Edits to a nanobody against a Polyangium helix-turn-helix protein

Target, a helix-turn-helix protein from Polyangium: MSEHEKEPPSTPAVLTDEQAARVRERLERFARGTSVRIAARSLGYARRYMHAVIAGEIRPSVHFAAQVARVTRVDLAALLGLPGAAP

Starting nanobody (numbered sequentially, not by an antibody scheme): QVQLQESGGGLVQAGGSLRLSCAASGRTSSIPAMGWFRQAPGKEREFVAAIVMVNGDTNYADSVKGRFTISRDNAKNTVYLQMNSLKPEDTAVYYCAAFVLEDSTPKDHYWGQGTQVTVSS

The predicted pose of the binder on its target:
């Protein structure tokens, strides 16, 4: 059995446009407050990828969103605006 | 709802060293990054250094690279600025800053009261 025990059903497999926008906005604000270089390094992604996400050229993955939540110290469910998440 | 208290400033001769500390209190678990800014008389406040609290990644102004080191102690919610090879041009009030992200409001920094650093020839 190659299946891992999945995250709770409240975590989507693919981000909606609204969820992607939330992740992008938080990433932009973090990068502005620190730097794109620091944000990319802290998240473990290339600077080119950071710019593409911020520009809306690519949709952030759920995994990427989890890294943004961890680095910027917010609950992932709250970042994504999931039902029952504290604001 | 974050309070910042700086310490460690003072008078030092050129070439000397000082270590600044900034203790954060209040809702500190939501602070992704902290840093230092400085303001010399008649000048704009300028960035000095920042550190990401979760992993310790740092960023420095070009003017201080190689001379200043920012570090953190998450257990104490405290950041430090080790300032070596000080120059008269480093004379300024040094402000601790906590970068806080609020989804519903404009981006804010919380600021300490500042600590004076004076570097004499």
């Amino acid at each position: 059995m190659s299946e891992h025990e999945k995250e709770p059903p409240s975590t989507p497999a693919v981000l909606t446009d609204e969820q992607a926008a939330r992740v992008r906005e938080r990433l932009e604000r973090f990068a502005r407050g620190t730097s794109v270089r620091i944000a990319a390094r802290s998240l473990g992604y290339a600077r080119r990828y950071m710019h593409a996400v911020i520009a809306g050229e690519i949709r952030p993955s759920v995994h990427f969103a989890a890294q943004v939540a961890r680095v910027t110290r917010v609950d992932l469910a709250a970042l994504l605006g999931l039902p029952g998440a504290a604001p | 709802q974050v309070q910042l208290q700086e310490s460690g400033g003072g008078l030092v001769q050129a070439g000397g060293s000082l270590r600044l500390s900034c203790a954060a209190s209040g809702r500190t678990s939501s602070i992704p990054a902290m840093g230092w800014f400085r303001q010399a008389p008649g000048k704009e406040r300028e960035f000095v250094a920042a550190i990401v609290m979760v992993n310790g990644d740092t960023n420095y102004a070009d003017s201080v690279k190689g001379r200043f080191t920012i570090s953190r102690d998450n257990a104490k919610n405290t950041v430090y600025l080790q300032m070596n090879s000080l120059k008269p041009e480093d004379t300024a009030v040094y402000y601790c800053a906590a970068f806080v992200l609020e989804d519903s409001t404009p981006k804010d920094h919380y600021w300490g009261q500042g600590t004076q650093v004076t570097v004499s020839s």

All structures and binding outcomes described here are predicted; none has been measured.

Design 1 introduces T28V and S29R into the binder's CDR1 and is predicted to be neutral. Position 28 only grazes target R73 before and after. Binder S29's backbone hydrogen bond to R73 gives way to a marginal contact, and binder D57 stops packing against target R41. These losses have no apparent net cost, and the starting sequence remains the incumbent.

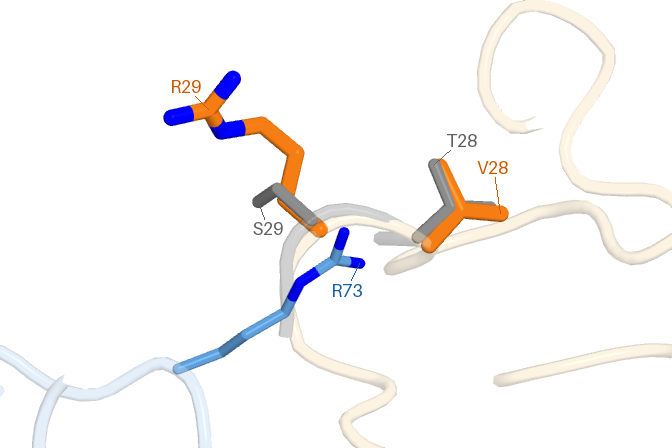
The T28V and S29R edits beside target R73, with old side chains in gray, new ones in orange and target residues in blue. Each close-up shows one of several predicted models, with close polar atoms joined by dashes; the text follows the consensus of the predictions, so the two can differ.

Design 2 combines N55V and D57I in CDR2, and predicted affinity rises sharply. V55 rests against target S42, which N55 hardly reached. I57 gives up the aspartate's salt bridge to target R41 and hydrogen bonds to S42, but packs against target I38 as well as R41. Backbone hydrogen bonds from binder S29 and T105 also disappear. Covering this patch with nonpolar side chains seems to outweigh the lost polar contacts, although neither edit is tested alone. This design becomes the incumbent.

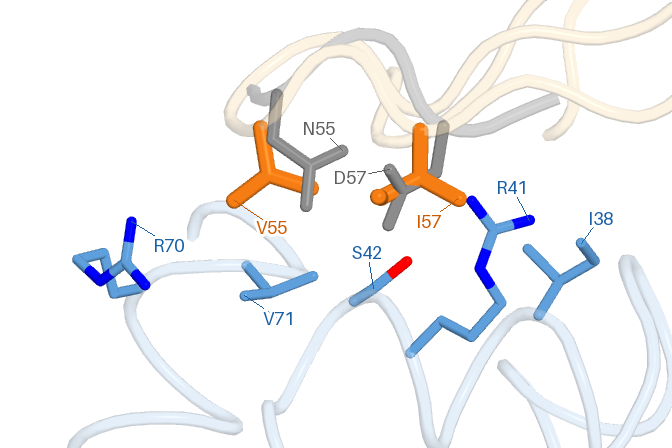
The N55V and D57I edits with target I38, R41, S42, R70 and V71.

Design 3, with I57F in CDR2 and L101V in CDR3, scores far below the incumbent. Beforehand, I57 lies against target I38 and R41, and L101 nestles among target R26, R29, F30 and T72. The variant cannot be placed reliably on the target, so its contacts are unknown. Added bulk at 57 or shorter reach at 101 could be responsible, and neither edit is kept.

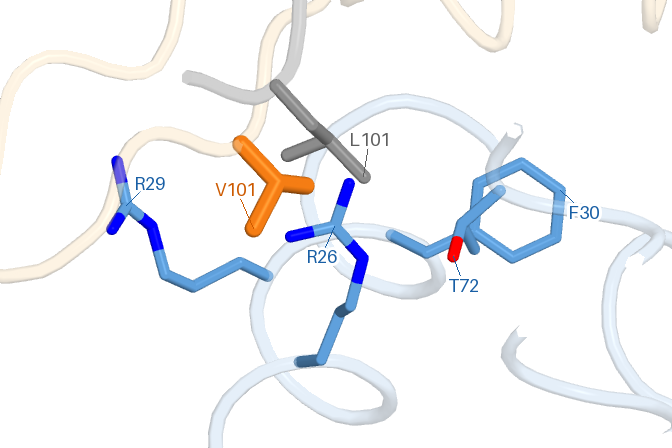
The L101V edit with target R26, R29, F30 and T72.

Design 4 pairs I31E in CDR1 with V55Y in CDR2, giving a large predicted loss. In the incumbent, I31 makes a backbone hydrogen bond to target R73, and V55 sits against target S42. No dependable binding mode emerges for the variant, which is dropped. Glutamate may be unsuitable at 31 despite the nearby arginine, or tyrosine may be too large at 55.

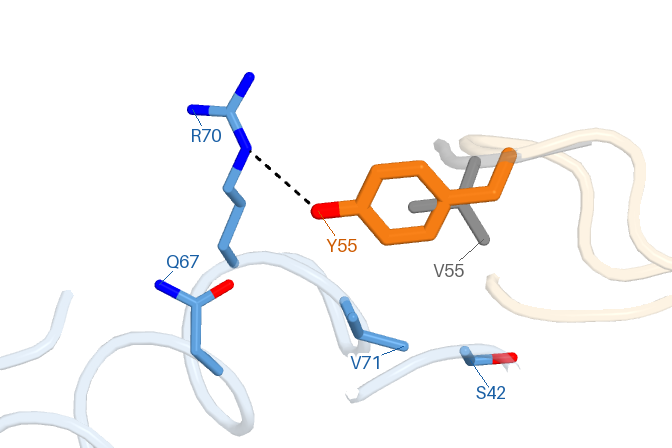
The V55Y edit with target S42, Q67, R70 and V71.

Design 5 carries V100I and L101R in CDR3, and the modelled interface deteriorates severely. V100 only skims target R29, whereas L101 is closely surrounded by target residues. The variant's placement is uncertain, but arginine at 101 would plausibly bring positive charge into a nonpolar contact flanked by target R26 and R29. A contribution from V100I cannot be excluded, and the incumbent stands.

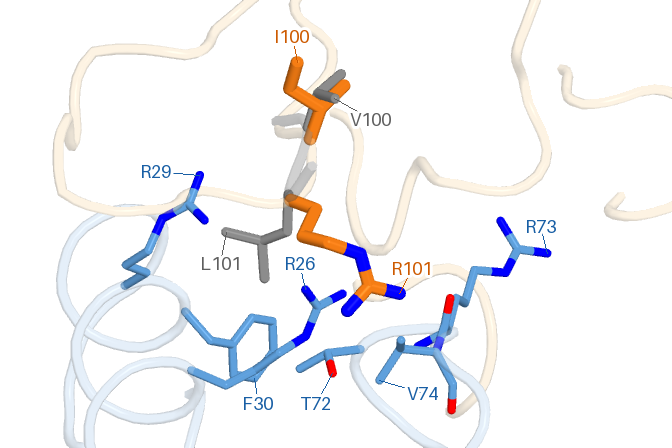
The V100I and L101R variant overlaid on the incumbent's pose, with target R26, R29, F30 and T72.

Design 6 makes the CDR1 edits S30R and P32A and scores above the incumbent. A32 keeps the proline's contact with target T72 but not with F30. Binder R30 comes near the like charge of target R26, where serine had no stable contact. Neither change obviously helps, so the gain may be indirect: binder V54 now packs against target R70, and binder L101 adds a backbone hydrogen bond to R26. Both edits are carried forward.

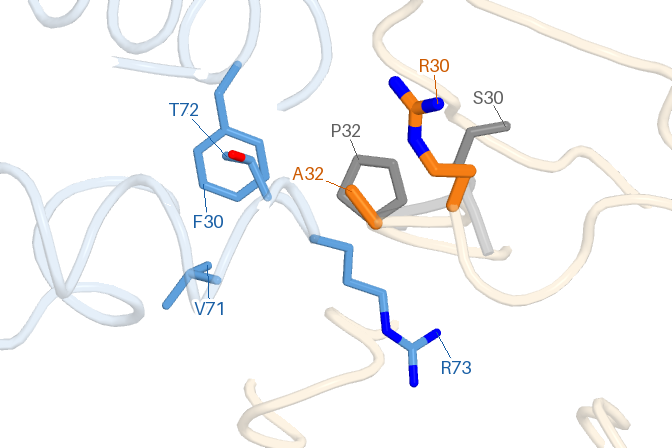
The S30R and P32A edits with target F30, V71, T72 and R73.

Design 7 contains only I57L, in CDR2, and predicted affinity falls. Leucine retains packing with target I38 and R41 and extends it to S42. Binder N59 gains a hydrogen bond to target R37, and binder R30 no longer crowds target R26. These contacts do not explain the loss, although isoleucine's shape may simply fit better. I57 is retained.

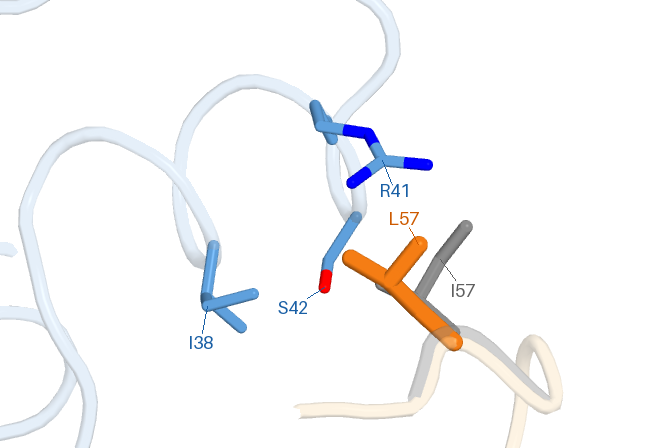
The I57L edit with target I38, R41 and S42.

Design 8, combining V52K in CDR2 with D108S in CDR3, is predicted to be strongly deleterious. The incumbent's V52 lies against target F30, and its D108 forms a salt bridge with target R29. The variant yields no trustworthy complex and is set aside. Placing a charge against an aromatic ring and removing an ion pair are both plausible causes.

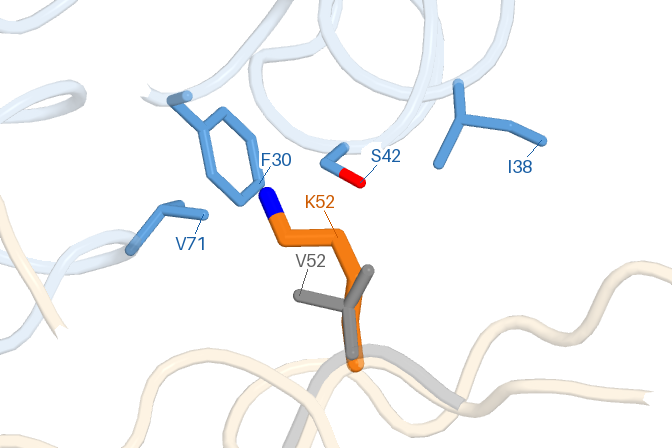
The V52K edit overlaid on the incumbent's pose, with target F30, I38, S42 and V71.

Design 9 exchanges neighbouring CDR3 acids through E102D and D103E, leaving predicted affinity about the same. Position 102 goes from a backbone hydrogen bond with target R29 to a glancing contact, while E103 preserves the salt bridge to target R26. With charge conserved, side-chain length appears to matter little here. The incumbent is unchanged.

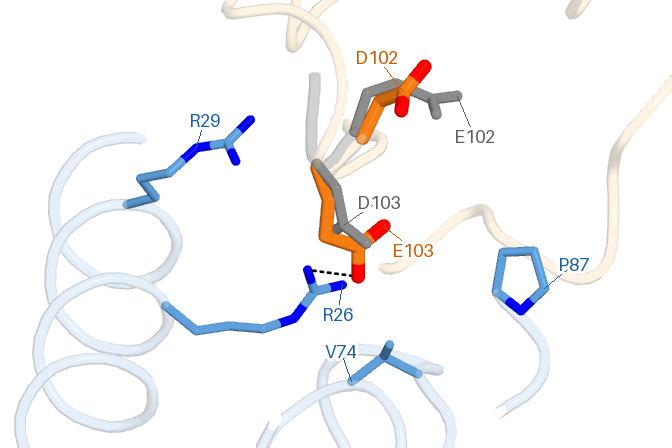
The E102D and D103E edits with target R26, R29, V74 and P87.

Design 10 joins I57V in CDR2 to L101Q in CDR3, and predicted affinity falls steeply. The model no longer settles on a bound arrangement. Valine would offer less surface than isoleucine to target I38 and R41, and glutamine would put a polar amide where leucine meets target F30 and T72. Either could contribute, and both are discarded.

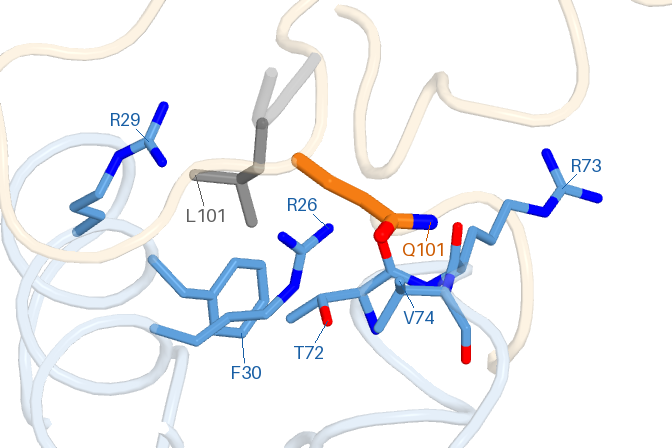
The L101Q edit overlaid on the incumbent's pose, with target R26, R29, F30 and T72.

Design 11 tests L101E alone, and the result is a large predicted loss. Leucine packs among target R26, R29, F30 and T72, whereas the glutamate variant has no reliable placement. An acid might seem a good match for those arginines, but the site apparently needs a nonpolar partner for F30 and the arginines' aliphatic stems. L101 stays.

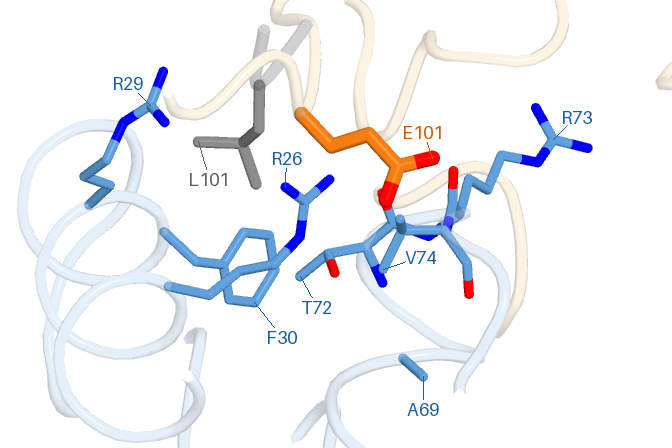
The L101E variant overlaid on the incumbent's pose, with target R26, R29, F30, A69 and T72.

Design 12 has the single CDR1 edit I31R and scores far below the incumbent. I31's hydrogen bond to target R73 is a backbone contact, which does not by itself explain a side-chain preference, and the variant's contacts cannot be assigned. Given the loss in design 4, which includes I31E, a nonpolar residue may be needed to seat this loop. The edit is not adopted.

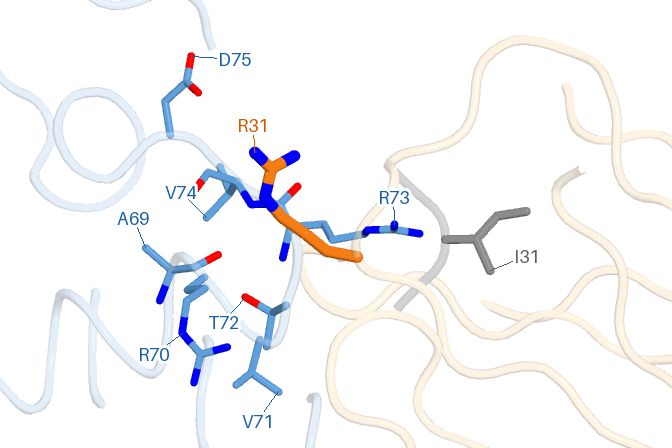
The I31R variant overlaid on the incumbent's pose, with target residues A69 through D75.

Design 13 introduces T58Q in CDR2 and L101D in CDR3, and the modelled interface deteriorates greatly. T58 sits at the fringe of target I38 and R41, whereas L101 supplies extensive packing and a backbone hydrogen bond to target R26. The variant's binding mode is unresolved. By analogy with L101E, aspartate is the likelier cause, though it is not isolated. The incumbent stands.

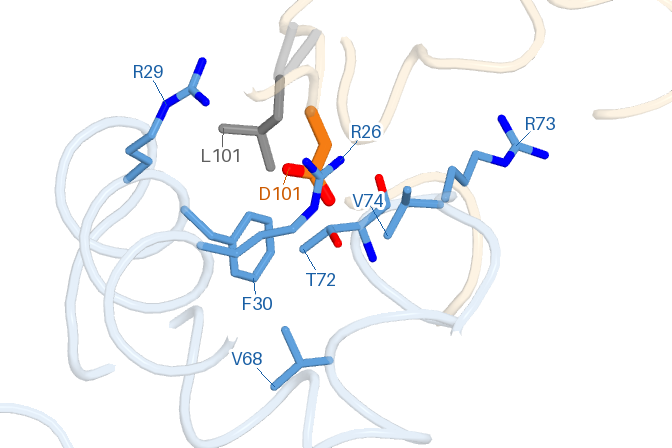
The L101D edit overlaid on the incumbent's pose, with target R26, R29, F30, V68 and T72.

Design 14, with I57F in CDR2 and T105P in CDR3, is predicted to be deleterious. F57 lies against target R41 and S42 but loses I38, and P105 lacks threonine's faint contact with target R29. As in design 7, binder N59 gains a hydrogen bond to target R37 and binder R30 no longer approaches target R26. Lost I38 packing or proline's backbone constraint may outweigh these changes. Neither edit is kept.

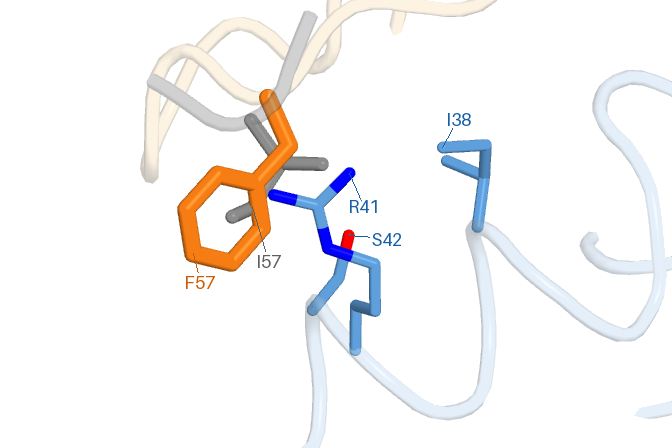
The I57F edit with target I38, R41 and S42.

Design 15 places S29R in CDR1 and M53R in CDR2, and predicted affinity falls sharply. Both original residues only brush target R73. Binder R29 gains a backbone hydrogen bond to it, but R53 brings a like charge close. Binder I31 loses its bond to R73 and binder V54 its packing with target V71, while binder N59 and R30 change as in design 14. Since S29R is tolerated in design 1, repulsion from R53 is the more probable cause. The pair is rejected.

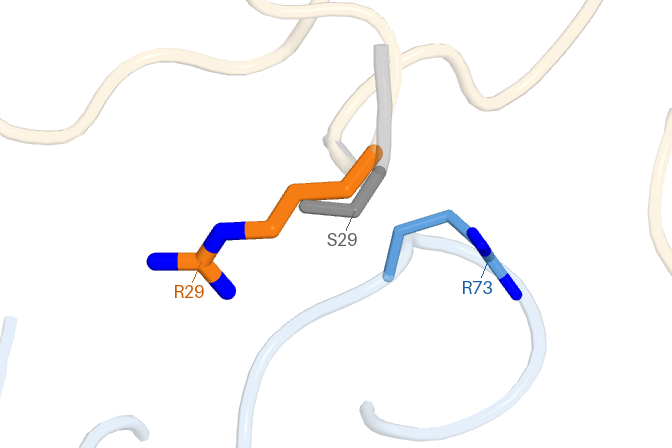
The S29R edit beside target R73.

Design 16 makes the single CDR3 edit F99L, and the modelled interface improves. Leucine keeps the contacts with target F30 and G33 and gives up T34. Binder R30 is no longer close to target R26, and binder D103 loses its salt bridge to R26, pairing with target R29 in this model. The smaller side chain may sit more comfortably against the helix, though the contacts do not establish why. This design becomes the incumbent.

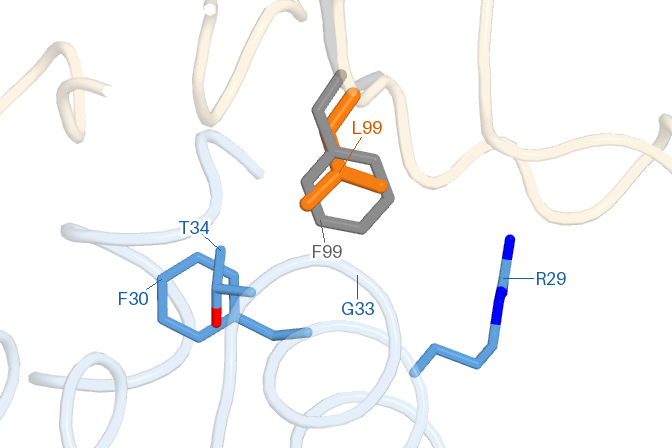
The F99L edit with target R29, F30, G33 and T34.

Design 17 carries E102D and T105S in CDR3 and scores about level with the incumbent. As in design 9, D102 keeps only slight contact with target R29 in place of a backbone hydrogen bond. Neither threonine nor serine at 105 engages the target consistently. Both positions seem to tolerate conservative edits, and the incumbent is retained.

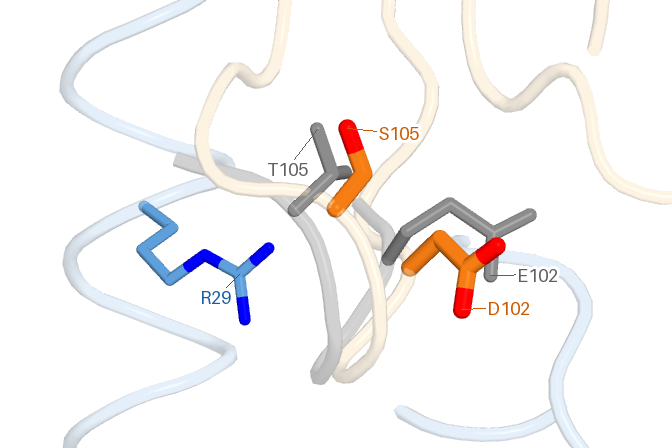
The E102D and T105S edits beside target R29.

Design 18 combines I57Y in CDR2 with L101V in CDR3, producing a large predicted loss. Y57 keeps contact with target R41 but trades I38 for S42. V101 retains the backbone hydrogen bond to target R26 and packing with R26 and R29, yet no longer reaches F30 or T72. Both edits thus remove nonpolar contacts, which may also explain design 3, and neither is adopted.

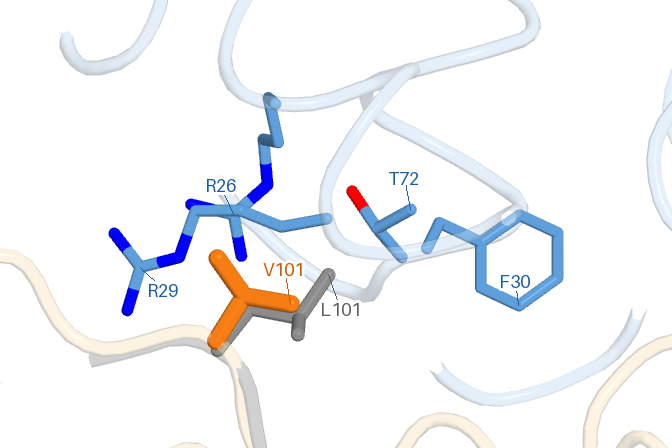
The L101V edit with target R26, R29, F30 and T72.

The best design overall is design 16, which carries S30R, P32A, N55V, D57I and F99L. It scores far above the starting nanobody, and its interface is predicted with confidence.

Its sequence is: QVQLQESGGGLVQAGGSLRLSCAASGRTSRIAAMGWFRQAPGKEREFVAAIVMVVGITNYADSVKGRFTISRDNAKNTVYLQMNSLKPEDTAVYYCAALVLEDSTPKDHYWGQGTQVTVSS

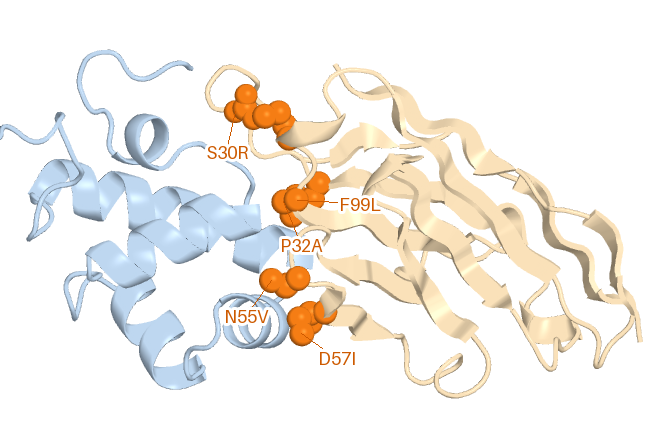
The final complex, with the target in pale blue, the binder in pale orange and side chains that differ from the start as orange spheres.

The predictions favor a binder that covers the target's helical surface with small to medium aliphatic side chains. Binder A32, V52, L99 and L101 gather around target F30. Leucine is preferred to phenylalanine at 99, and every design that makes 101 shorter, polar or charged shows a large predicted loss, although only L101E is tested alone. In CDR2, V54 meets target R70, V71 and R73, V55 meets S42, and I57 covers I38 and R41, where even leucine scores below isoleucine.

Around this core, the favored design keeps acidic D103 and D108 paired with target R29, N59 hydrogen-bonded to target R37, and backbone hydrogen bonds from I31, L101 and E102 to target R73, R26 and R29, respectively. Conservative edits at binder positions 102, 103 and 105 appear neutral. The predictions argue against charge at 31 and 101 and, less certainly because the edits are paired, against basic residues at 52 and 53 and aromatic rings at 55 and 57. Although this target surface is rich in arginine, the models favor acids at the edge of the interface and well-fitted nonpolar side chains at its centre.